The Roadblock/LAMTOR2 domain-containing protein from Tenacibaculum posed two chemical problems at one site. A strand offered backbone groups in need of hydrogen-bond partners, while the neighbouring helix offered nonpolar side chains and led into an acidic loop. A 65-residue minibinder had to complement both surfaces at once. All structures and effects described here were computed, not measured.

Target sequence: MNLEDIKKYSKTISDQLGGLISITIISAEDGMVVDYYSSNDDVDNQLAASFQVEVLRQITRGLNYIDDLENKEIQNLMVSLEDQTHFAFLSDSKDLIVHIIANNKETNVGMVNLFHKKNKQLLD

Starting binder: MEFDIKIEGNTARVEIDYDDRFVFTIDLDTGRARIEKKADSSDSEDLLHLARTVAIQVKKLLEIQ

Predicted complex (target, then binder):
């Protein structure tokens, strides 16, 4: 884990992705926020990060209960709401979770996935 | 594997895609879950329970922002 590379990931996405509401980089081990950018000051990002870790842990735990799927790993979770979409990406090392919230009017799934794919090596 | 969840009102539509696509609907008020699309797979009922658990946890996440 290289903190400079992680900060570069966050800054690149926050500078270049139109419609970004927030981006949070989370340690998958303990749920601690490693880096954070937001256009909205009202968000309790540490509490939200803890819940995001729990969502991904529940998925992992549930997959382990299913014999045919115990070796399957979640890579992406997307939650679409009326006005915004939440993206959760697990880094290739599985050490970090990226939580991106984007405005549906100015951003689309393809753009978020593209910027993540182009920059995700910075998370490992 | 990818999870795609769409929330409209009190309903969550959960799509899970790995070897085939599974689609479930969860009523977020009651927790009642329904299979909308299943593959010929014994995994459908286990994935239904997982989809329900995930949808409920996502609802909790959204309530705190």
């Amino acid at each position: 884990m290289n903190l400079e590379d992680i900060k570069k990931y966050s800054k690149t996405i926050s500078d270049q992705l139109g419609g970004l509401i927030s981006i949070t980089i989370i340690s998958a081990e303990d749920g601690m926020v490693v880096d954070y950018y937001s256009s909205n000051d009202d968000v309790d990002n540490q509490l939200a990060a803890s819940f995001q870790v729990e969502v991904l842990r529940q998925i992992t735990r549930g997959l382990n209960y299913i014999d045919d799927l115990e070796n399957k790993e979640i890579q992406n979770l997307m939650v679409s709401l009326e006005d915004q979409t939440h993206f959760a990406f697990l880094s290739d090392s599985k050490d970090l979770i990226v939580h991106i919230i984007a405005n549906n009017k100015e951003t689309n799934v393809g753009m978020v996935n593209l910027f993540h794919k182009k920059n995700k090596q910075l998370l490992d | 594997m990818e999870f795609d969840i769409k929330i409209e009102g009190n309903t969550a539509r959960v799509e899970i895609d790995y070897d085939d696509r599974f689609v479930f609907t969860i009523d977020l008020d009651t927790g009642r879950a329904r299979i909308e699309k299943k593959a010929d797979s014994s995994d459908s009922e286990d994935l239904l329970h997982l989809a329900r658990t995930v949808a409920i946890q996502v609802k909790k996440l959204l309530e705190i922002q």

Initially, the binder's first strand paired with the target's backbone between Glu73 and Ser80. The binder's helix laid Leu50, Val54, Val58 and Leu61 along the target's helix.

With Glu2→Ser and Asp43→Tyr, the binder likely ranked alongside the starting design, which remained the running best. On the strand, Ser2 hydrogen-bonded to target Asn76, which glutamate had only grazed. In the loop, Tyr43 removed a negative charge near target Asp68 and rested against that residue and Leu69. These seemingly favourable contacts brought no evident gain.

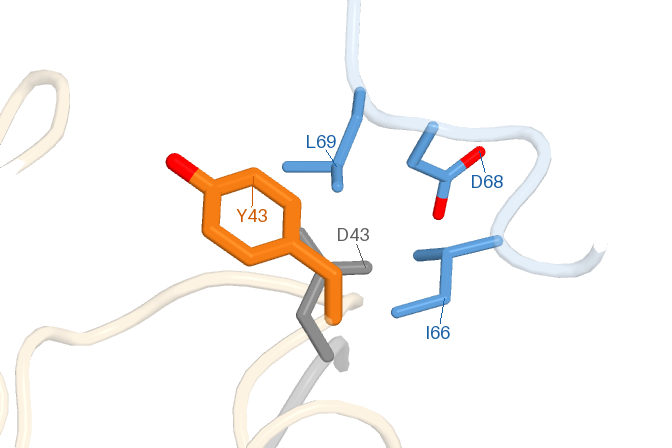
Asp43→Tyr beside target Ile66, Asp68 and Leu69, with the old side chain gray, the new one orange and target residues blue. Throughout, dashed lines are the polar contacts of just the one model drawn; a bond that most other predictions lack is treated as absent in the text.

Following Asp43→Trp and Leu50→Ala, predicted binding was greatly reduced. Trp43 covered the target's loop, but Ala50 scarcely reached target Leu63, where leucine had fitted against both Gly62 and Leu63. Shortening this helix residue may have left a gap, although its effect was not isolated.

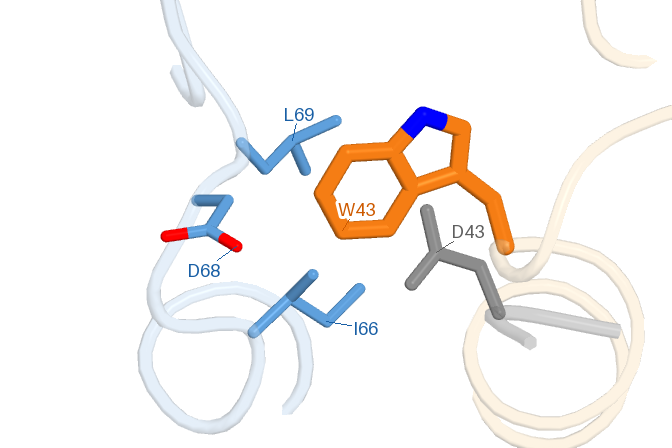
Asp43→Trp beside target Ile66, Asp68 and Leu69.

Relative to the running best, Phe3→Tyr and Gln57→Ala made a far poorer predicted binder. Phe3 had nestled among target Ile59, Ile74 and Leu77, whereas Tyr3 held no stable contact, perhaps because a hydroxyl is costly to bury there. On the helix, Ala57 touched target Ile59 instead of Gln58.

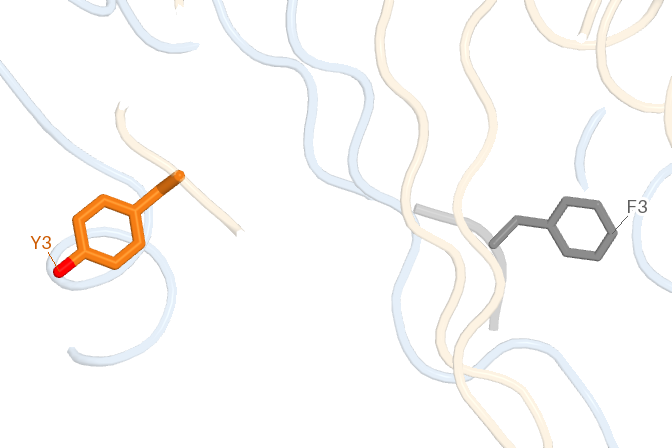
Phe3→Tyr, with the old binder laid onto the new pose.

With Phe3→Trp and Gln57→Leu, the binder likely ranked above the running best, and both mutations were carried forward. Trp3 preserved the strand pairing and the contacts with target Ile59 and Ile74. Leu57 spread across target Glu54, Val55 and Gln58, where glutamine had met only Gln58. Either mutation could have helped by burying more nonpolar surface.

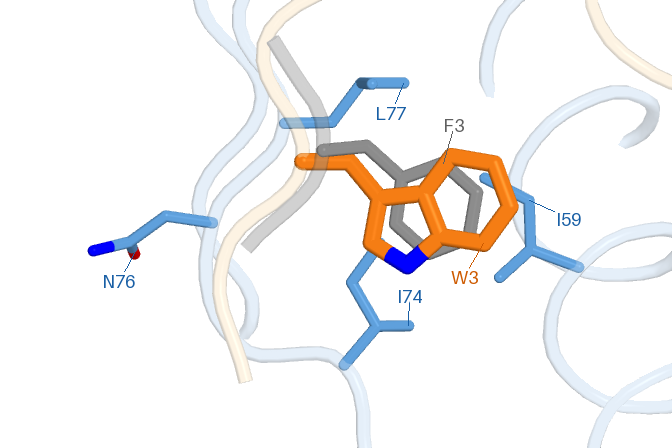
Phe3→Trp among target Ile59, Ile74, Asn76 and Leu77.

Following Ile5→Asn, Leu57→His and Leu62→Ile, modelled binding was reduced. Ile5 had lain against target Leu77 and Val79 while pairing with Met78 and Ser80; polar Asn5 kept none of this, and the binder shifted. His57 retained leucine's neighbours, and Ile62 exchanged target Phe51 for Gln84. The disrupted strand seemed the likeliest cause.

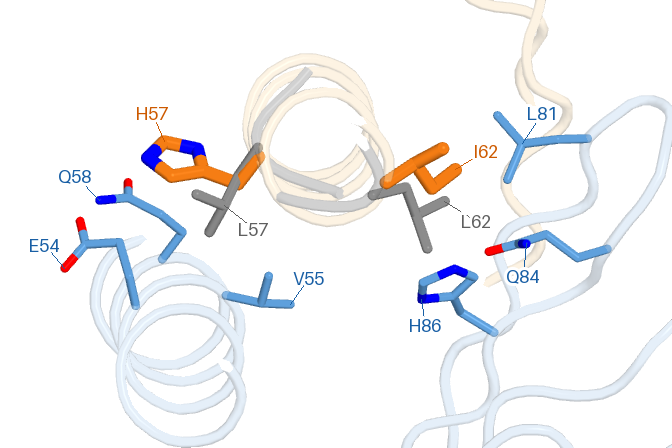
Leu57→His and Leu62→Ile near target Glu54, Val55, Gln58, Leu81 and Gln84, with the old binder laid onto the new pose.

Together, the helix mutations Leu47→Tyr, Val54→Leu and Leu62→Tyr made a much poorer binder in the prediction. Tyr47 added target Leu63, Leu54 stayed on target Ile59, and Tyr62 left target Phe51 while gaining a hydrogen bond to Gln52. The contacts did not explain the loss, though the larger side chains may have crowded the interface.

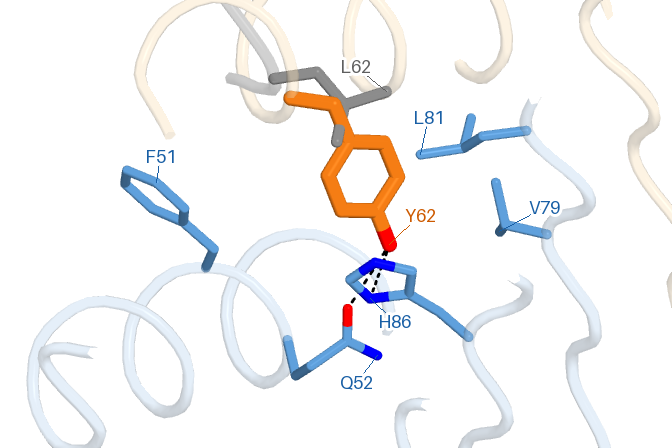
Leu62→Tyr among target Phe51, Gln52, Val79, Leu81 and His86.

With Glu2→Gly, Asp4→Phe and Asp43→Glu, the variant likely ranked alongside the running best and was not retained. Gly2 gave up the hydrogen bond that Glu2 now made to target Asn76. Phe4 extended from target Met78 to Ser80, and Glu43 added target Asp68. These changes either mattered little or cancelled out.

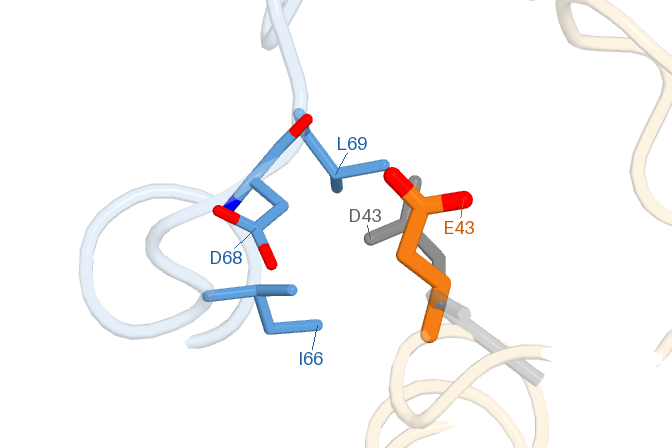
Asp43→Glu beside target Ile66, Asp68 and Leu69.

Following Ile5→Arg and Leu50→Ile, computed binding fell sharply. Ile50 kept leucine's partners and added target Ile66, but Arg5 lost both the nonpolar contacts and the backbone pairing, and the binder moved. As with asparagine, a polar side chain appeared ill suited to target Leu77 and Val79.

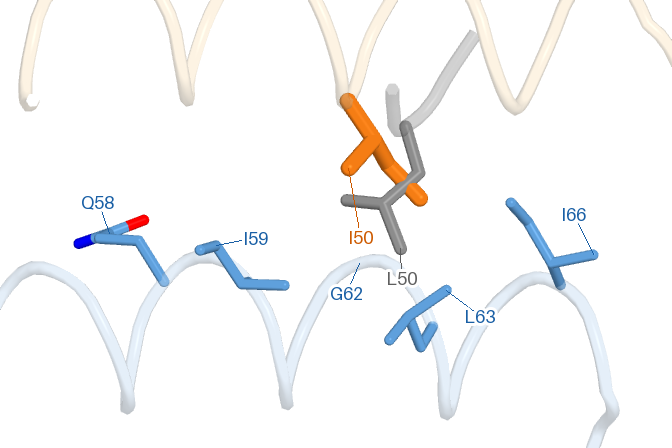
Leu50→Ile near target Gly62, Leu63 and Ile66.

Relative to the running best, Trp3→Phe, Ile5→Met and Leu62→Phe gave a poorer predicted binder. The strand pairing survived and Phe3 regained target Leu77, but Met5 lost that same residue, and Phe62 lost target Leu81. Since all the replacements were nonpolar, shape probably mattered as well as hydrophobicity.

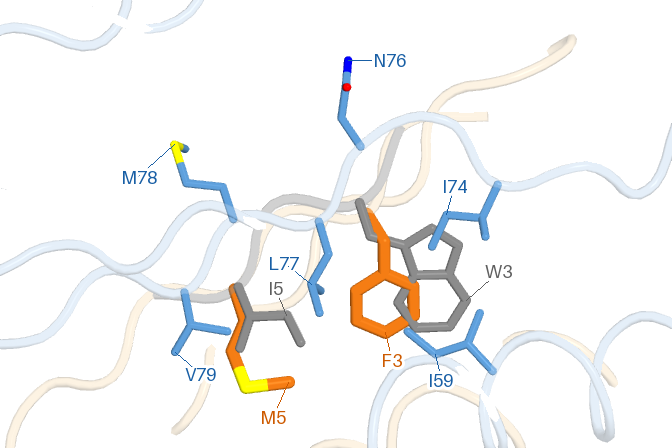
Trp3→Phe and Ile5→Met near target Ile59, Ile74, Leu77 and Val79.

With Glu2→Leu and Ile7→His, the binder likely ranked far below the running best. Leu2 touched target Asn76 without hydrogen-bonding to it. Further along the strand, His7 kept the backbone bond to target Ser80 but lost isoleucine's contact with Leu81, a plausibly poor partner for a polar ring.

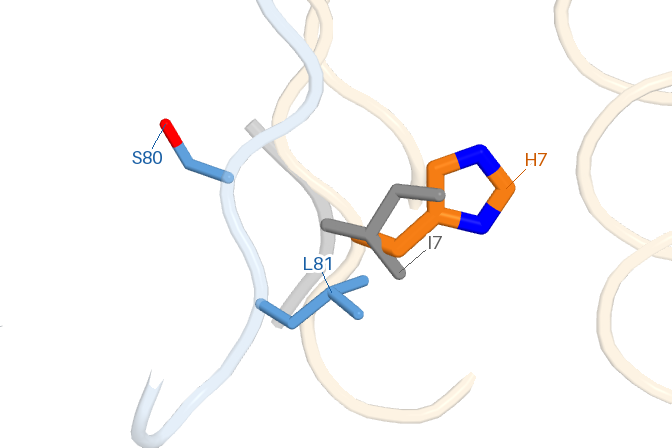
Ile7→His beside target Ser80 and Leu81.

Following Glu2→Thr and Leu61→Phe, predicted binding was essentially unaltered, and the running best stood. Thr2 preserved the hydrogen bond to target Asn76. Phe61 stayed on target Phe51 and also reached Ala48, suggesting that this end of the helix had room for a ring without needing one.

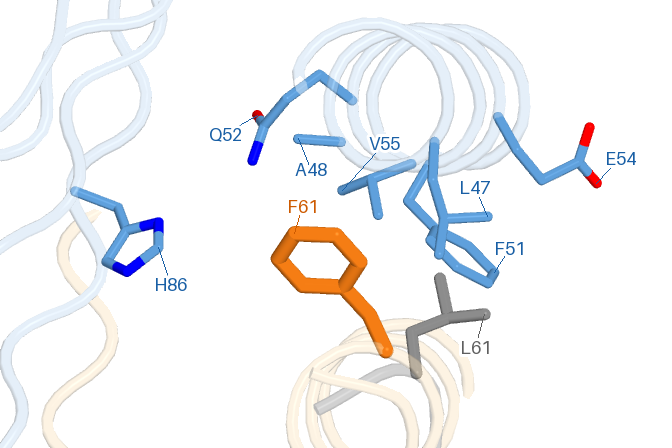
Leu61→Phe near target Ala48, Phe51 and Gln52.

Glu2→Leu and Ile7→Leu made a roughly equivalent binder in the model, leaving the running best in place. Leu2 again lacked the hydrogen bond to target Asn76, but Leu7 maintained the contacts with target Ser80 and Leu81. The earlier His7 variant differed only at position 7, so its large loss traced to histidine, probably through the missing nonpolar contact.

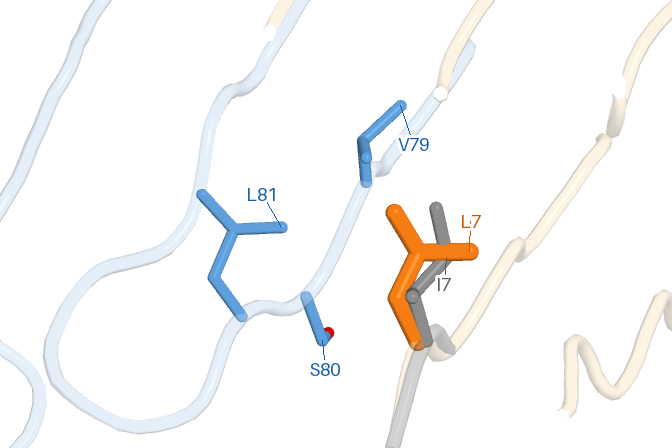
Ile7→Leu beside target Val79, Ser80 and Leu81.

With Asp19→Gly, Asp43→Tyr and Asp46→Glu, the binder likely ranked level with the running best and did not replace it. Gly19 removed a loop charge near target Glu70, Tyr43 extended from target Leu69 to Ile66 and Asp68, and Glu46 stayed on target Ile66. Easing repulsion around the acidic loop apparently bought little.

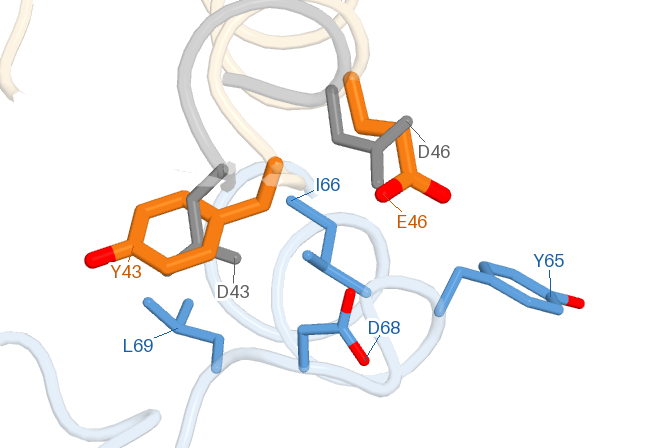
Asp43→Tyr and Asp46→Glu near target Tyr65, Ile66, Asp68 and Leu69.

Following Met1→Leu, Asp4→Glu and Leu50→Met, modelled binding was greatly reduced. At the strand's tip, Leu1 kept target Leu63 but traded nonpolar Ile74 for Lys72 and Glu73. Glu4 remained on target Met78, and Met50 added target Ile59. The contacts offered no clear reason for so large a decline.

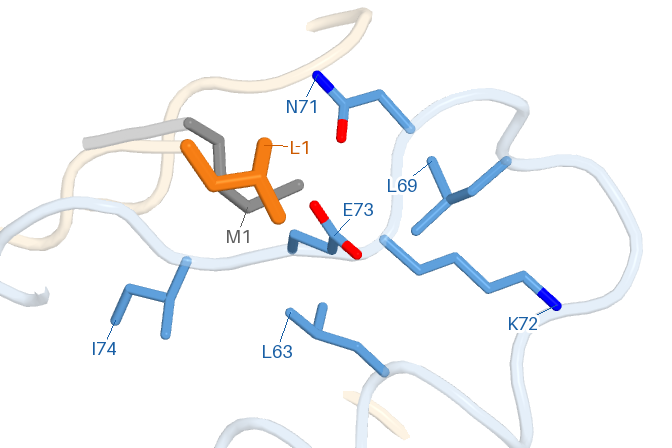
Met1→Leu among target Leu63, Lys72, Glu73 and Ile74.

Relative to the running best, Trp3→Tyr and Gln65→Ile made a far poorer predicted binder. This time Tyr3 stayed paired and touched target Ile59, Ile74 and Leu77, though binder Met1 lost its backbone bond to target Glu73. Terminal Ile65 met target Val43 and His86, where glutamine had brushed Ala48 and Phe51. The hydroxyl was again a plausible but unproven liability.

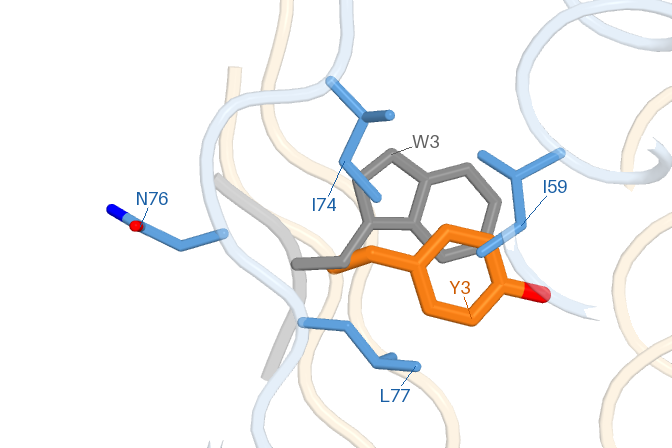
Trp3→Tyr among target Ile59, Ile74, Asn76 and Leu77.

With Met1→Phe, Lys6→Glu and Leu50→Thr, the binder likely ranked below the running best. Phe1 lost the backbone bond to target Glu73, Glu6 largely withdrew from target Ser80, and the smaller, more polar Thr50 kept target Gly62 but lost Leu63. Any of these could have loosened the fit.

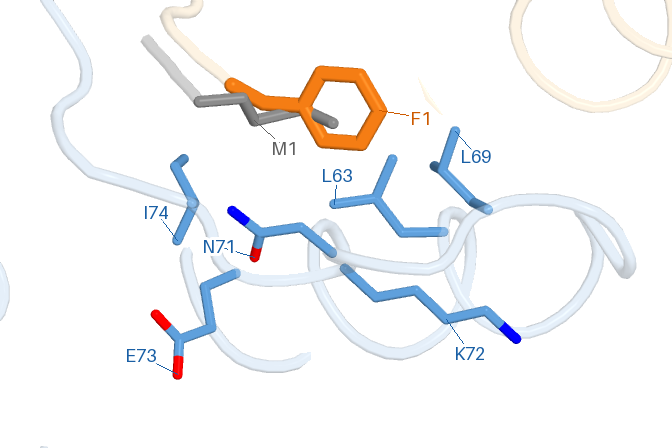
Met1→Phe among target Leu63, Leu69, Glu73 and Ile74.

Following Glu2→Asp, Asp43→Tyr and Val58→Lys, predicted binding was enhanced, and this variant became the running best. Asp2 kept the hydrogen bond to target Asn76, and Tyr43 again covered the target's loop. Whereas Val58 had touched target Val55, Lys58 lay along target Val79 and hydrogen-bonded to His86, as a long carbon chain with a polar tip can. Earlier Tyr43 variants had brought no gain, which pointed towards lysine, but no variant isolated it.

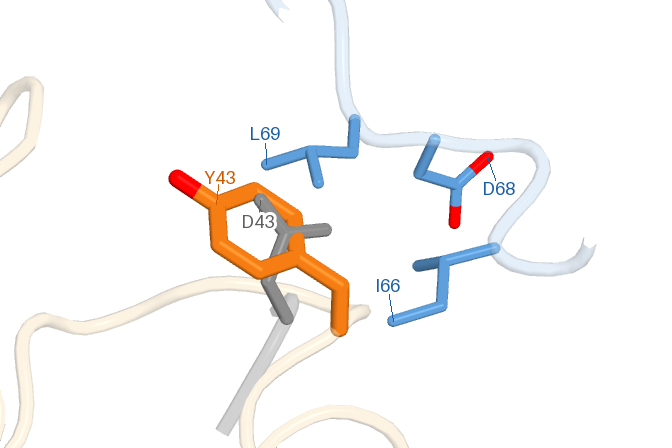
Asp43→Tyr beside target Ile66, Asp68 and Leu69.

That variant was the best overall, carrying Glu2→Asp, Phe3→Trp, Asp43→Tyr, Gln57→Leu and Val58→Lys. It was predicted to bind far better than the starting design, with a confidently modelled interface.

Final binder: MDWDIKIEGNTARVEIDYDDRFVFTIDLDTGRARIEKKADSSYSEDLLHLARTVAILKKKLLEIQ

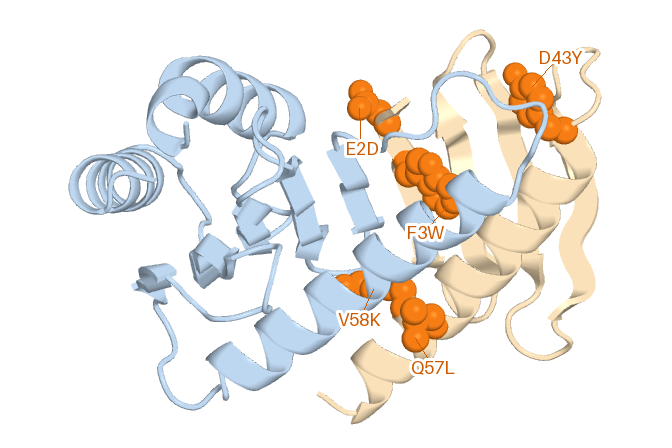
The final complex, with the target pale blue, the binder pale orange and side chains that differ from the start as orange spheres.

The predictions favoured a binder strand paired with the target from Glu73 to Ser80 and anchored by nonpolar side chains: Met1 on target Leu63, Trp3 on target Ile59 and Ile74, Ile5 on target Leu77 and Val79, and isoleucine or leucine at position 7 on target Leu81. Along the binder's helix they favoured Leu50 over target Gly62 and Leu63, Leu57 over target Val55, Lys58 reaching target His86, leucine or phenylalanine at position 61 on target Phe51, and Leu62 on target Leu81. Binder positions 2 and 43 tolerated varied chemistry. Judged mostly from combined mutations, the changes to avoid were tyrosine at position 3, polar residues at 5 or 7, and the replacements tried for Met1, Leu50 and Leu62.